# Mutating a nanobody against nucleoid-associated protein HY22_11970

The target is the bacterial nucleoid-associated protein HY22_11970: MQLKDMAGMLKQVQQMSQKMEEVQRELEKITVSGEAGGGMVKVVANGKQRILKIDIEKDLLKPEEVDMAQDLIVAAVNKALEESTRVAQEEMVKITGGLMQGGGMDFLKDLNLGS

The starting nanobody, numbered sequentially rather than by an antibody scheme: EVQLVESGGGLVQPGGSLRLSCAASGFTFNSNDFIHWVRRAPGKGEELVARLYLDSGTTYYADSVKGRFTISADISKNTAYLQMNSLRVEDTAVYYCARERIIYRDGYPPDLFEHWGQGTLVTVSS

Folding the sequences together gives this model.
């Protein structure tokens, strides 16, 4: 491997790293939602899979409804997280020109574990 | 194939009544199901009209329809219903039937599967 080939490879890595940082910044700004029980539970998350808000109908906040409420909360959160994954993949494609299709969120998780 | 098929829509005068049906095929309604009636009026988003939890029989109605609409189900016929009385022009919409079921799989959190019908048009006009 020649030195000029090594320099070219390093530039490509730097450019991808900058694009990944841009993806991270944009994902924090994107919001998504999930619902369950015909809207009895509504969840808002961002593109970095952080839950921002959970709205629960007061009728679910009764002792006799605890099991159903918990199941609906889990379902709504997971729907919001699925949407977060979808928009993160779309944003990755948009910013990187498709170089990281299909695996962008998992790859970004590895880069973000140290934060 | 899992299907929900709505019927019973049509043209009716203000003050009239309609009964919508939602027939399920490819699966059987059970106690883990929530049945929903949702409507979409021209130029408006979706509105939850009524919800029935089959286990407890607990119901919900939008304020706009309370006292006029009744959701029910006949498990032996695998069919849900929306009885609509005292209809108003503002009830004009496409009405959708939906089923939500909580699904449990070993090693996974609870998931929710929705199935929607195609919708049936209700027009309330003089």
């Amino acid at each position: 491997m020649q030195l000029k080939d090594m320099a070219g490879m390093l530039k490509q890595v730097q450019q991808m790293s900058q694009k990944m940082e841009e993806v991270q910044r944009e994902l924090e700004k994107i919001t998504v939602s999930g619902e369950a029980g015909g809207g009895m539970v509504k969840v808002v998350a961002n593109g970095k899979q952080r839950i921002l808000k959970i709205d629960i109908e007061k009728d679910l906040l009764k002792p006799e409804e605890v099991d159903m409420a918990q199941d609906l909360i889990v379902a709504a959160v997971n729907k919001a997280l699925e949407e977060s994954t979808r928009v993160a993949q779309e944003e990755m494609v948009k910013i990187t020109g498709g170089l990281m299709q299909g695996g962008g969120m998992d790859f970004l998780k590895d880069l973000n574990l140290g934060s | 194939e899992v299907q929900l098929v709505e019927s019973g829509g049509g043209l009716v005068q203000p003050g009239g009544s309609l009964r919508l049906s939602c027939a399920a095929s490819g699966f059987t309604f059970n106690s883990n199901d929530f049945i929903h009636w949702v409507r979409r009026a021209p130029g408006k988003g979706e509105e939850l009209v009524a919800r029935l939890y089959l286990d407890s029989g607990t119901t919900y109605y939008a304020d706009s329809v309370k006292g006029r609409f009744t959701i029910s189900a006949d498990i032996s016929k695998n069919t849900a219903y929306l009885q609509m009385n005292s209809l108003r022009v503002e009830d004009t919409a496409v009405y959708y039937c939906a089923r939500e079921r909580i699904i449990y799989r070993d090693g996974y959190p609870p998931d929710l599967f929705e199935h929607w019908g195609q919708g049936t048009l209700v027009t309330v006009s003089s």

All structures and outcomes here are computed predictions, and none has been tested in the laboratory.

Step 1. The nanobody takes glutamine in place of Arg51, a CDR2 residue that hydrogen-bonds to the target's Gly37 backbone, lies against Met40 and forms a salt bridge with Glu57. Predicted affinity falls, and the starting design stays. The variant has no reliable pose, but a shorter, neutral side chain would forfeit the salt bridge, a likely cost.

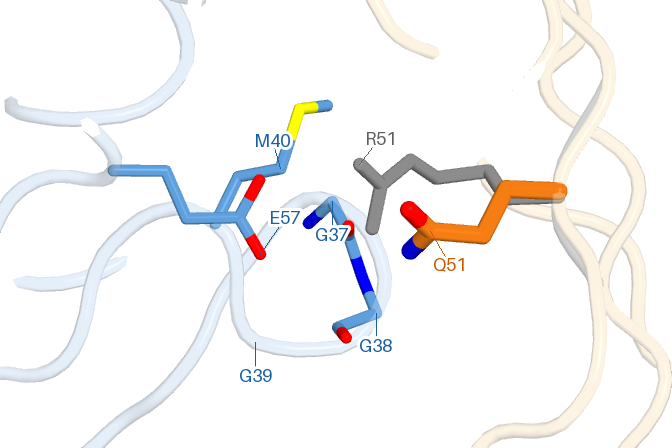
Glutamine (orange) in place of Arg51 (gray), overlaid on the earlier pose, with target Gly37, Met40 and Glu57 in blue. Throughout, dashed lines are the polar contacts of just the one model drawn; a bond that most other predictions lack is treated as absent in the text.

Step 2. This step puts threonine in place of Tyr53 in CDR2 and serine in place of Tyr104 in CDR3. Tyr53 rests on target Met68, while Tyr104 packs against and hydrogen-bonds to target Asp71. The pair is predicted to impair binding and is dropped. The new contacts are uncertain; small hydroxyl side chains probably cannot cover the surface the rings did.

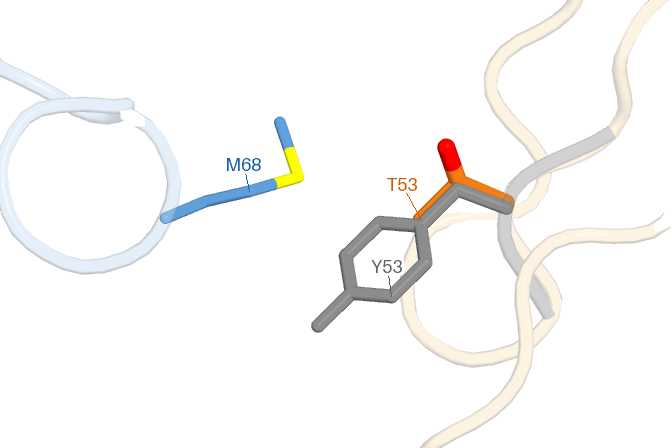
Threonine in place of Tyr53, overlaid on the earlier pose beside target Met68.

Step 3. CDR3 receives leucine in place of Ile102, alanine in place of Pro110 and isoleucine in place of Leu112. On the target, Ile102 touches Asp71, Pro110 grazes the helix from Asp71 to Asn78, and Leu112 covers Ala36 and Ala75. Predicted affinity is about unchanged, so none is kept. Leu102 adds target Leu72, Ile112 adds target Lys79, and Ala110 only skims target Asn78. Small gains and losses may cancel.

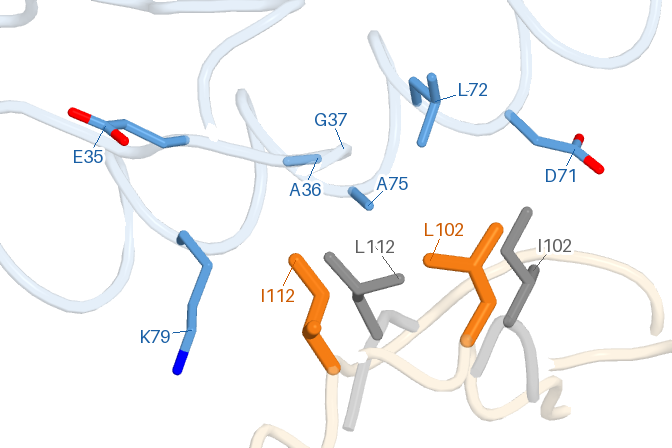
Isoleucine in place of Leu112 and leucine in place of Ile102, with target Ala36, Asp71, Leu72, Ala75 and Lys79.

Step 4. Tyrosine in place of Phe34 in CDR1 accompanies isoleucine in place of Leu112. Phe34 sits against target Met40, Met68 and Leu72, and Leu112 against target Ala36 and Ala75. The calculation disfavors the pair, which is set aside. No dependable pose emerges, though a hydroxyl may suit the oily patch around Phe34 poorly.

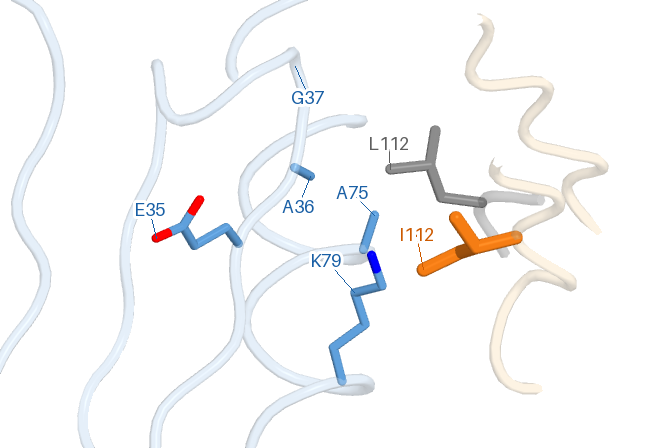
Isoleucine in place of Leu112, with target Ala36, Ala75 and Lys79.

Step 5. Next come leucine in place of Phe34 and asparagine in place of Tyr53. Both rings touch target Met68, and Phe34 also meets target Met40 and Leu72. The variant is predicted to bind worse and is discarded. Its placement is uncertain, but removing both rings plausibly leaves this hydrophobic surface poorly covered.

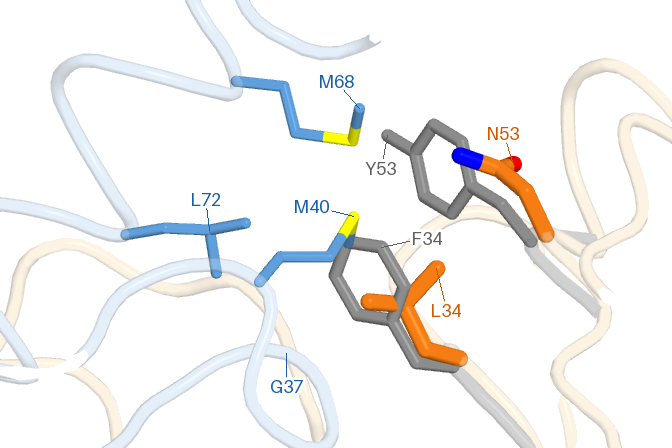
Leucine in place of Phe34 and asparagine in place of Tyr53, overlaid on the earlier pose with target Met40, Met68 and Leu72.

Step 6. CDR3 takes glutamine in place of Pro109, which brushes target Val74 and Asn78, and proline in place of Leu112, which covers target Ala36 and Ala75. Predicted affinity decreases, leaving the start as the best design so far. The new contacts cannot be assigned with confidence. Because proline restricts the backbone, removing one and adding another may reshape the loop.

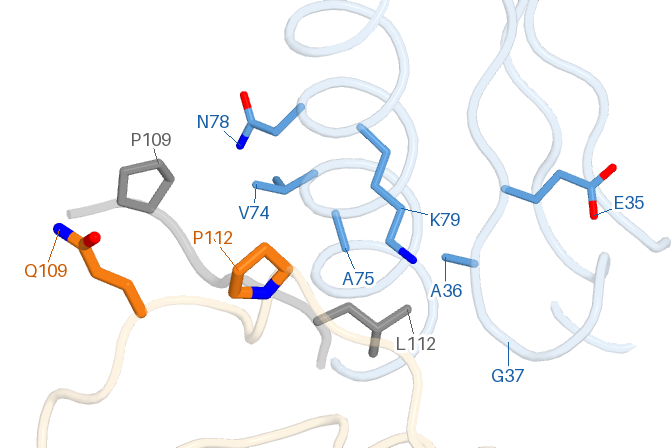
Proline in place of Leu112 and glutamine in place of Pro109, overlaid on the earlier pose with target Ala36, Val74, Ala75 and Asn78.

Step 7. Arginine in place of Ser56 in CDR2 is paired with leucine in place of Ile102. Ser56 makes no lasting contact, and Ile102 touches target Asp71. Predicted affinity rises, and both mutations are carried forward. Arg56 forms a salt bridge with target Glu65, while Leu102 settles on target Met68 and Leu72, natural partners for a nonpolar side chain. Leu102 brought no net gain in step 3, which hints at a role for the charge pair, but neither mutation is tested alone.

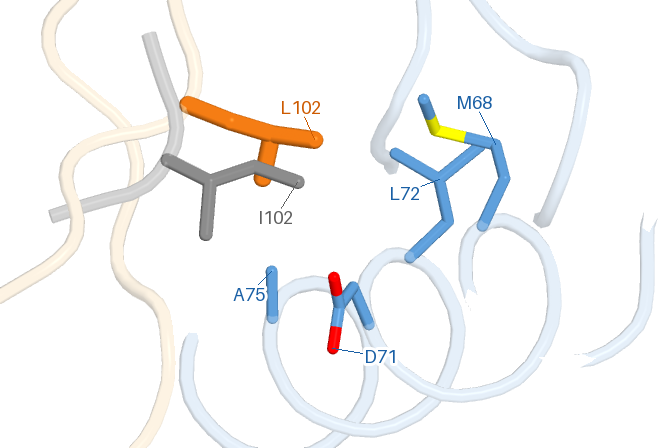
Leucine in place of Ile102, with target Met68, Asp71 and Leu72.

Step 8. The mutations are tyrosine in place of Asn32 in CDR1, tyrosine in place of Thr58 in CDR2 and aspartate in place of Phe113 in CDR3. None of the old residues touches the target consistently. The set is predicted to improve binding and joins the best design so far. Tyr32 reaches target Met68. Tyr58 lies against target Met40, Asp59 and Glu65 and hydrogen-bonds to the last, while Asp113 finds no steady partner. The rings probably widen the interface, although the three contributions cannot be separated.

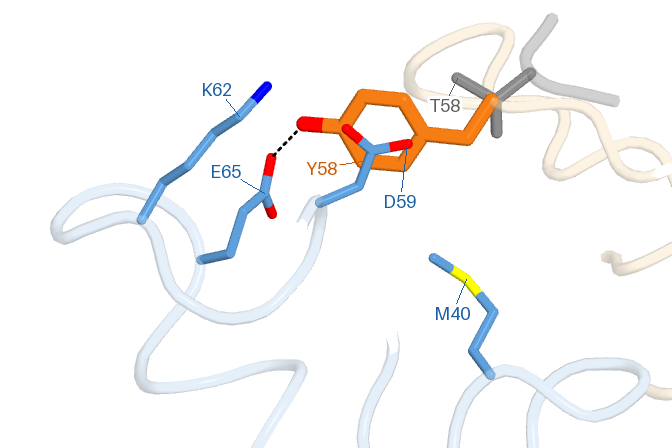
Tyrosine in place of Thr58, with target Met40, Asp59, Lys62 and Glu65.

Step 9. This step combines tyrosine in place of Phe34, lysine in place of Arg56 and threonine in place of Tyr58. On the target, Phe34 now touches Gly37, Met40 and Leu72, Arg56 pairs with Glu65, and Tyr58 spans Met40, Asp59 and Glu65. Predicted affinity falls sharply, and the set is dropped. Lys56 keeps the salt bridge, but Tyr34 loses target Leu72 and Thr58 holds no contact. The nanobody's Tyr53 and Leu102 also leave target Met68. Lost packing is the likely cause, and the surviving charge pair apparently cannot compensate.

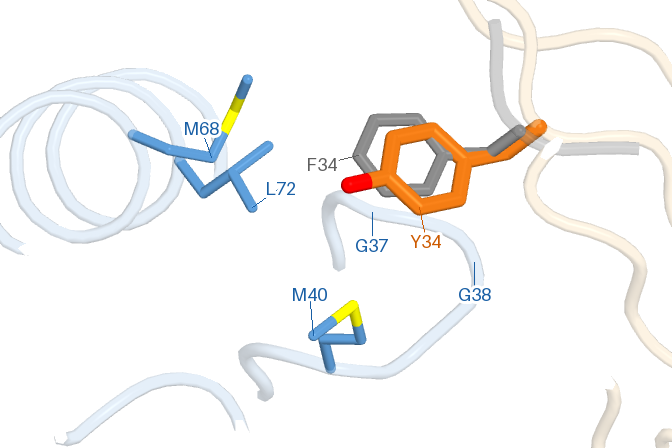
Tyrosine in place of Phe34, with target Gly37, Met40, Met68 and Leu72.

Step 10. CDR3 receives tryptophan in place of Glu114, which has no regular partner on the target. The calculation favors the mutation, and it is kept. Trp114 makes no steady contact either, and the nanobody's His36 loses its contact with target Gly38, so the contacts do not explain the gain.

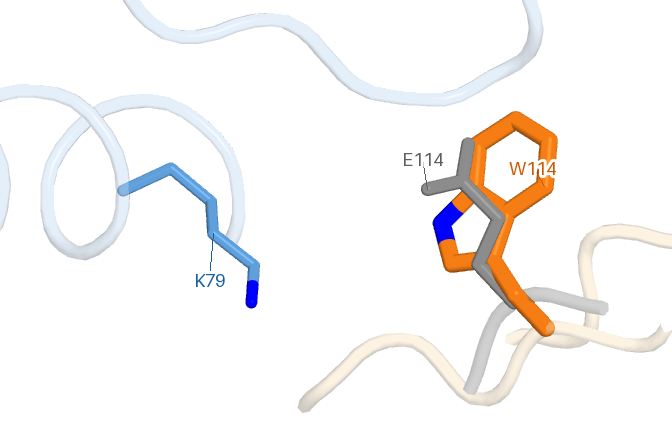
Tryptophan in place of Glu114, with target Lys79.

Step 11. Isoleucine in place of Arg56 comes with arginine in place of Pro110. Arg56 pairs with target Glu65 and hydrogen-bonds to the neighboring Glu64 backbone, while Pro110 now rests on target Asp71 and Val74. The variant is predicted to bind far worse and is discarded. Ile56 touches target Met68 instead, Arg110 merely grazes target Asn78, and the nanobody's Tyr58 loses its hydrogen bond to Glu65. Its Phe34 and Pro109 gain some packing, seemingly too little to replace the polar bonds and the fit of Pro110 against the helix.

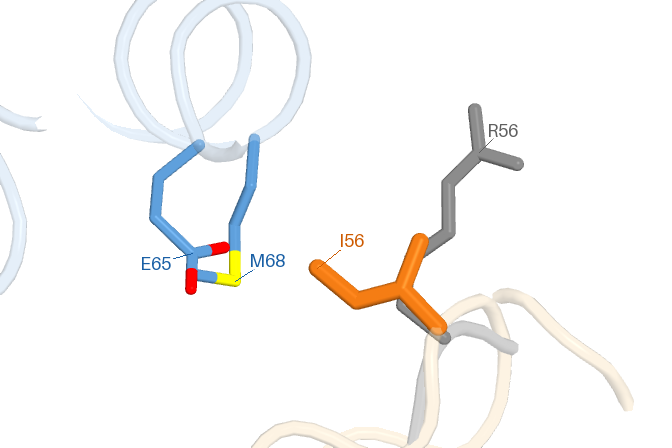
Isoleucine in place of Arg56, with target Glu65 and Met68 and the earlier nanobody overlaid on the new pose.

Step 12. The single mutation is lysine in place of Arg51, whose side chain hydrogen-bonds to the target's Gly37 and Gly38 backbone, touches Met40 and pairs with Glu57. Predicted affinity decreases, so arginine stays. Lys51 retains only the Gly38 contacts. Together with step 1, this suggests that the site needs arginine's reach and its several hydrogen-bond donors, beyond positive charge alone.

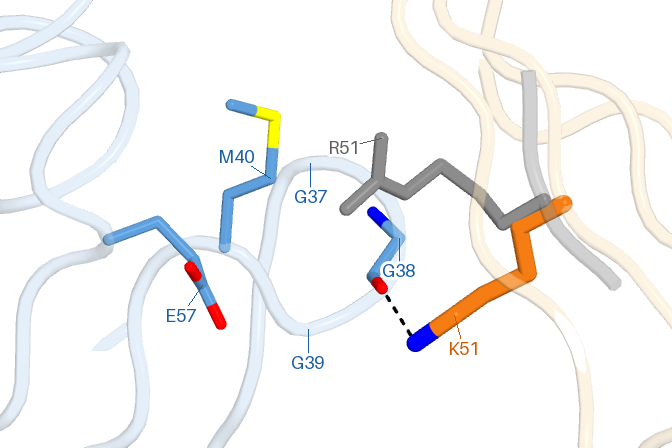
Lysine in place of Arg51, with target Gly37, Gly38, Met40 and Glu57.

Step 13. The nanobody takes valine in place of Phe34, asparagine in place of Tyr53 and glutamate in place of Arg56. On the target, Phe34 touches Gly37 and Leu72, Tyr53 covers Met40 and Met68, and Arg56 holds Glu64 and Glu65. The calculation strongly disfavors the set, and it is dropped. No trustworthy pose results. Glutamate probably repels the acidic target residues while the smaller side chains give up hydrophobic packing.

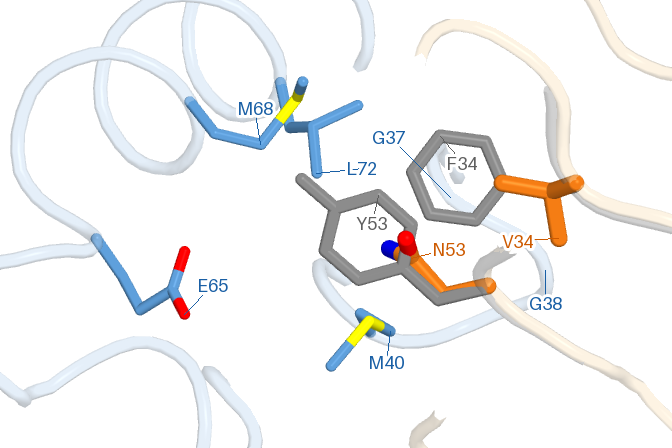
Valine in place of Phe34 and asparagine in place of Tyr53, overlaid on the earlier pose with target Gly37, Met40, Met68 and Leu72.

Step 14. Alanine in place of Pro110 is now tried alone, where the proline lies against target Asp71 and Val74. It is predicted to impair binding, so proline remains. Ala110 has no lasting contact. The nanobody's Pro109 takes over both partners, and its Leu102 trades target Met68 for Asp71. The proline ring may supply both packing and loop shape. Alanine may have been tolerated in step 3 because Pro110 was then only loosely engaged, or because the accompanying mutations compensated.

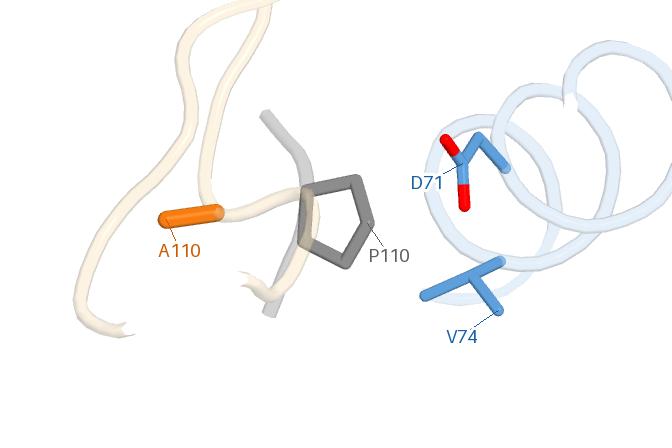
Alanine in place of Pro110, with target Asp71 and Val74.

Step 15. CDR3 takes phenylalanine in place of Tyr104, which packs against and hydrogen-bonds to target Asp71. Predicted affinity holds about level, and tyrosine is retained. Phe104 keeps the packing without the hydrogen bond, suggesting that the hydroxyl adds little.

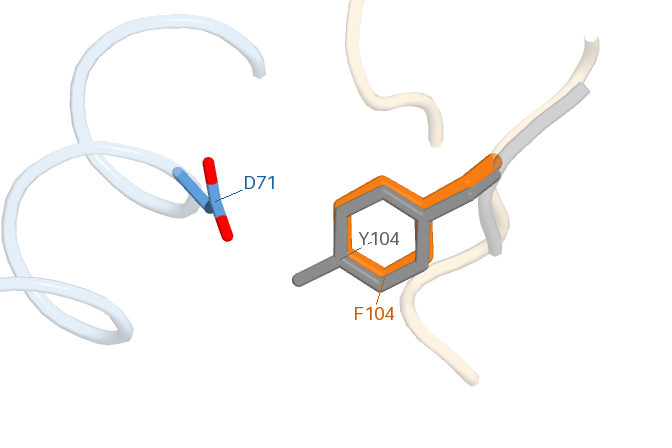
Phenylalanine in place of Tyr104, with target Asp71.

The best design overall is the one from step 10, which is predicted to bind far better than the start. It carries the new residues Tyr32, Arg56, Tyr58, Leu102, Asp113 and Trp114, and its interface is modelled with confidence.

Its sequence is: EVQLVESGGGLVQPGGSLRLSCAASGFTFNSYDFIHWVRRAPGKGEELVARLYLDRGYTYYADSVKGRFTISADISKNTAYLQMNSLRVEDTAVYYCARERLIYRDGYPPDLDWHWGQGTLVTVSS

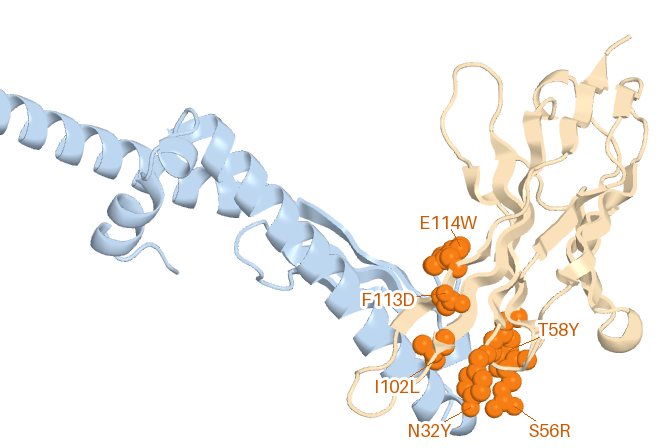
The final complex, with the target pale blue, the nanobody pale orange and side chains that differ from the start as orange spheres.

The predictions favor a binder that covers the target's hydrophobic Met40, Met68 and Leu72 with large side chains, here the rings of Tyr32, Phe34, Tyr53 and Tyr58 together with Leu102. Beside that patch they favor arginine at nanobody position 51, for target Glu57 and the Gly37 and Gly38 backbone, and a positive side chain at 56, for target Glu65. The nanobody's Glu100, never varied, also hydrogen-bonds to those glycines, and its Tyr58 to target Lys62 and Glu65. Along the target helix from Asp71 to Ala75, the favored binder offers an aromatic ring at 104, proline at 110 and a branched nonpolar residue at 112. Tryptophan at 114 is favored for reasons the contacts leave open.

The clearest things to avoid are replacing the binder's Arg51, even with lysine, and trimming Pro110 once it rests on the helix. On the less specific evidence of combined mutations, the predictions also disfavor shrinking the interface rings, adding a hydroxyl at 34, removing or reversing the positive charge at 56, and moving a proline from 109 to 112.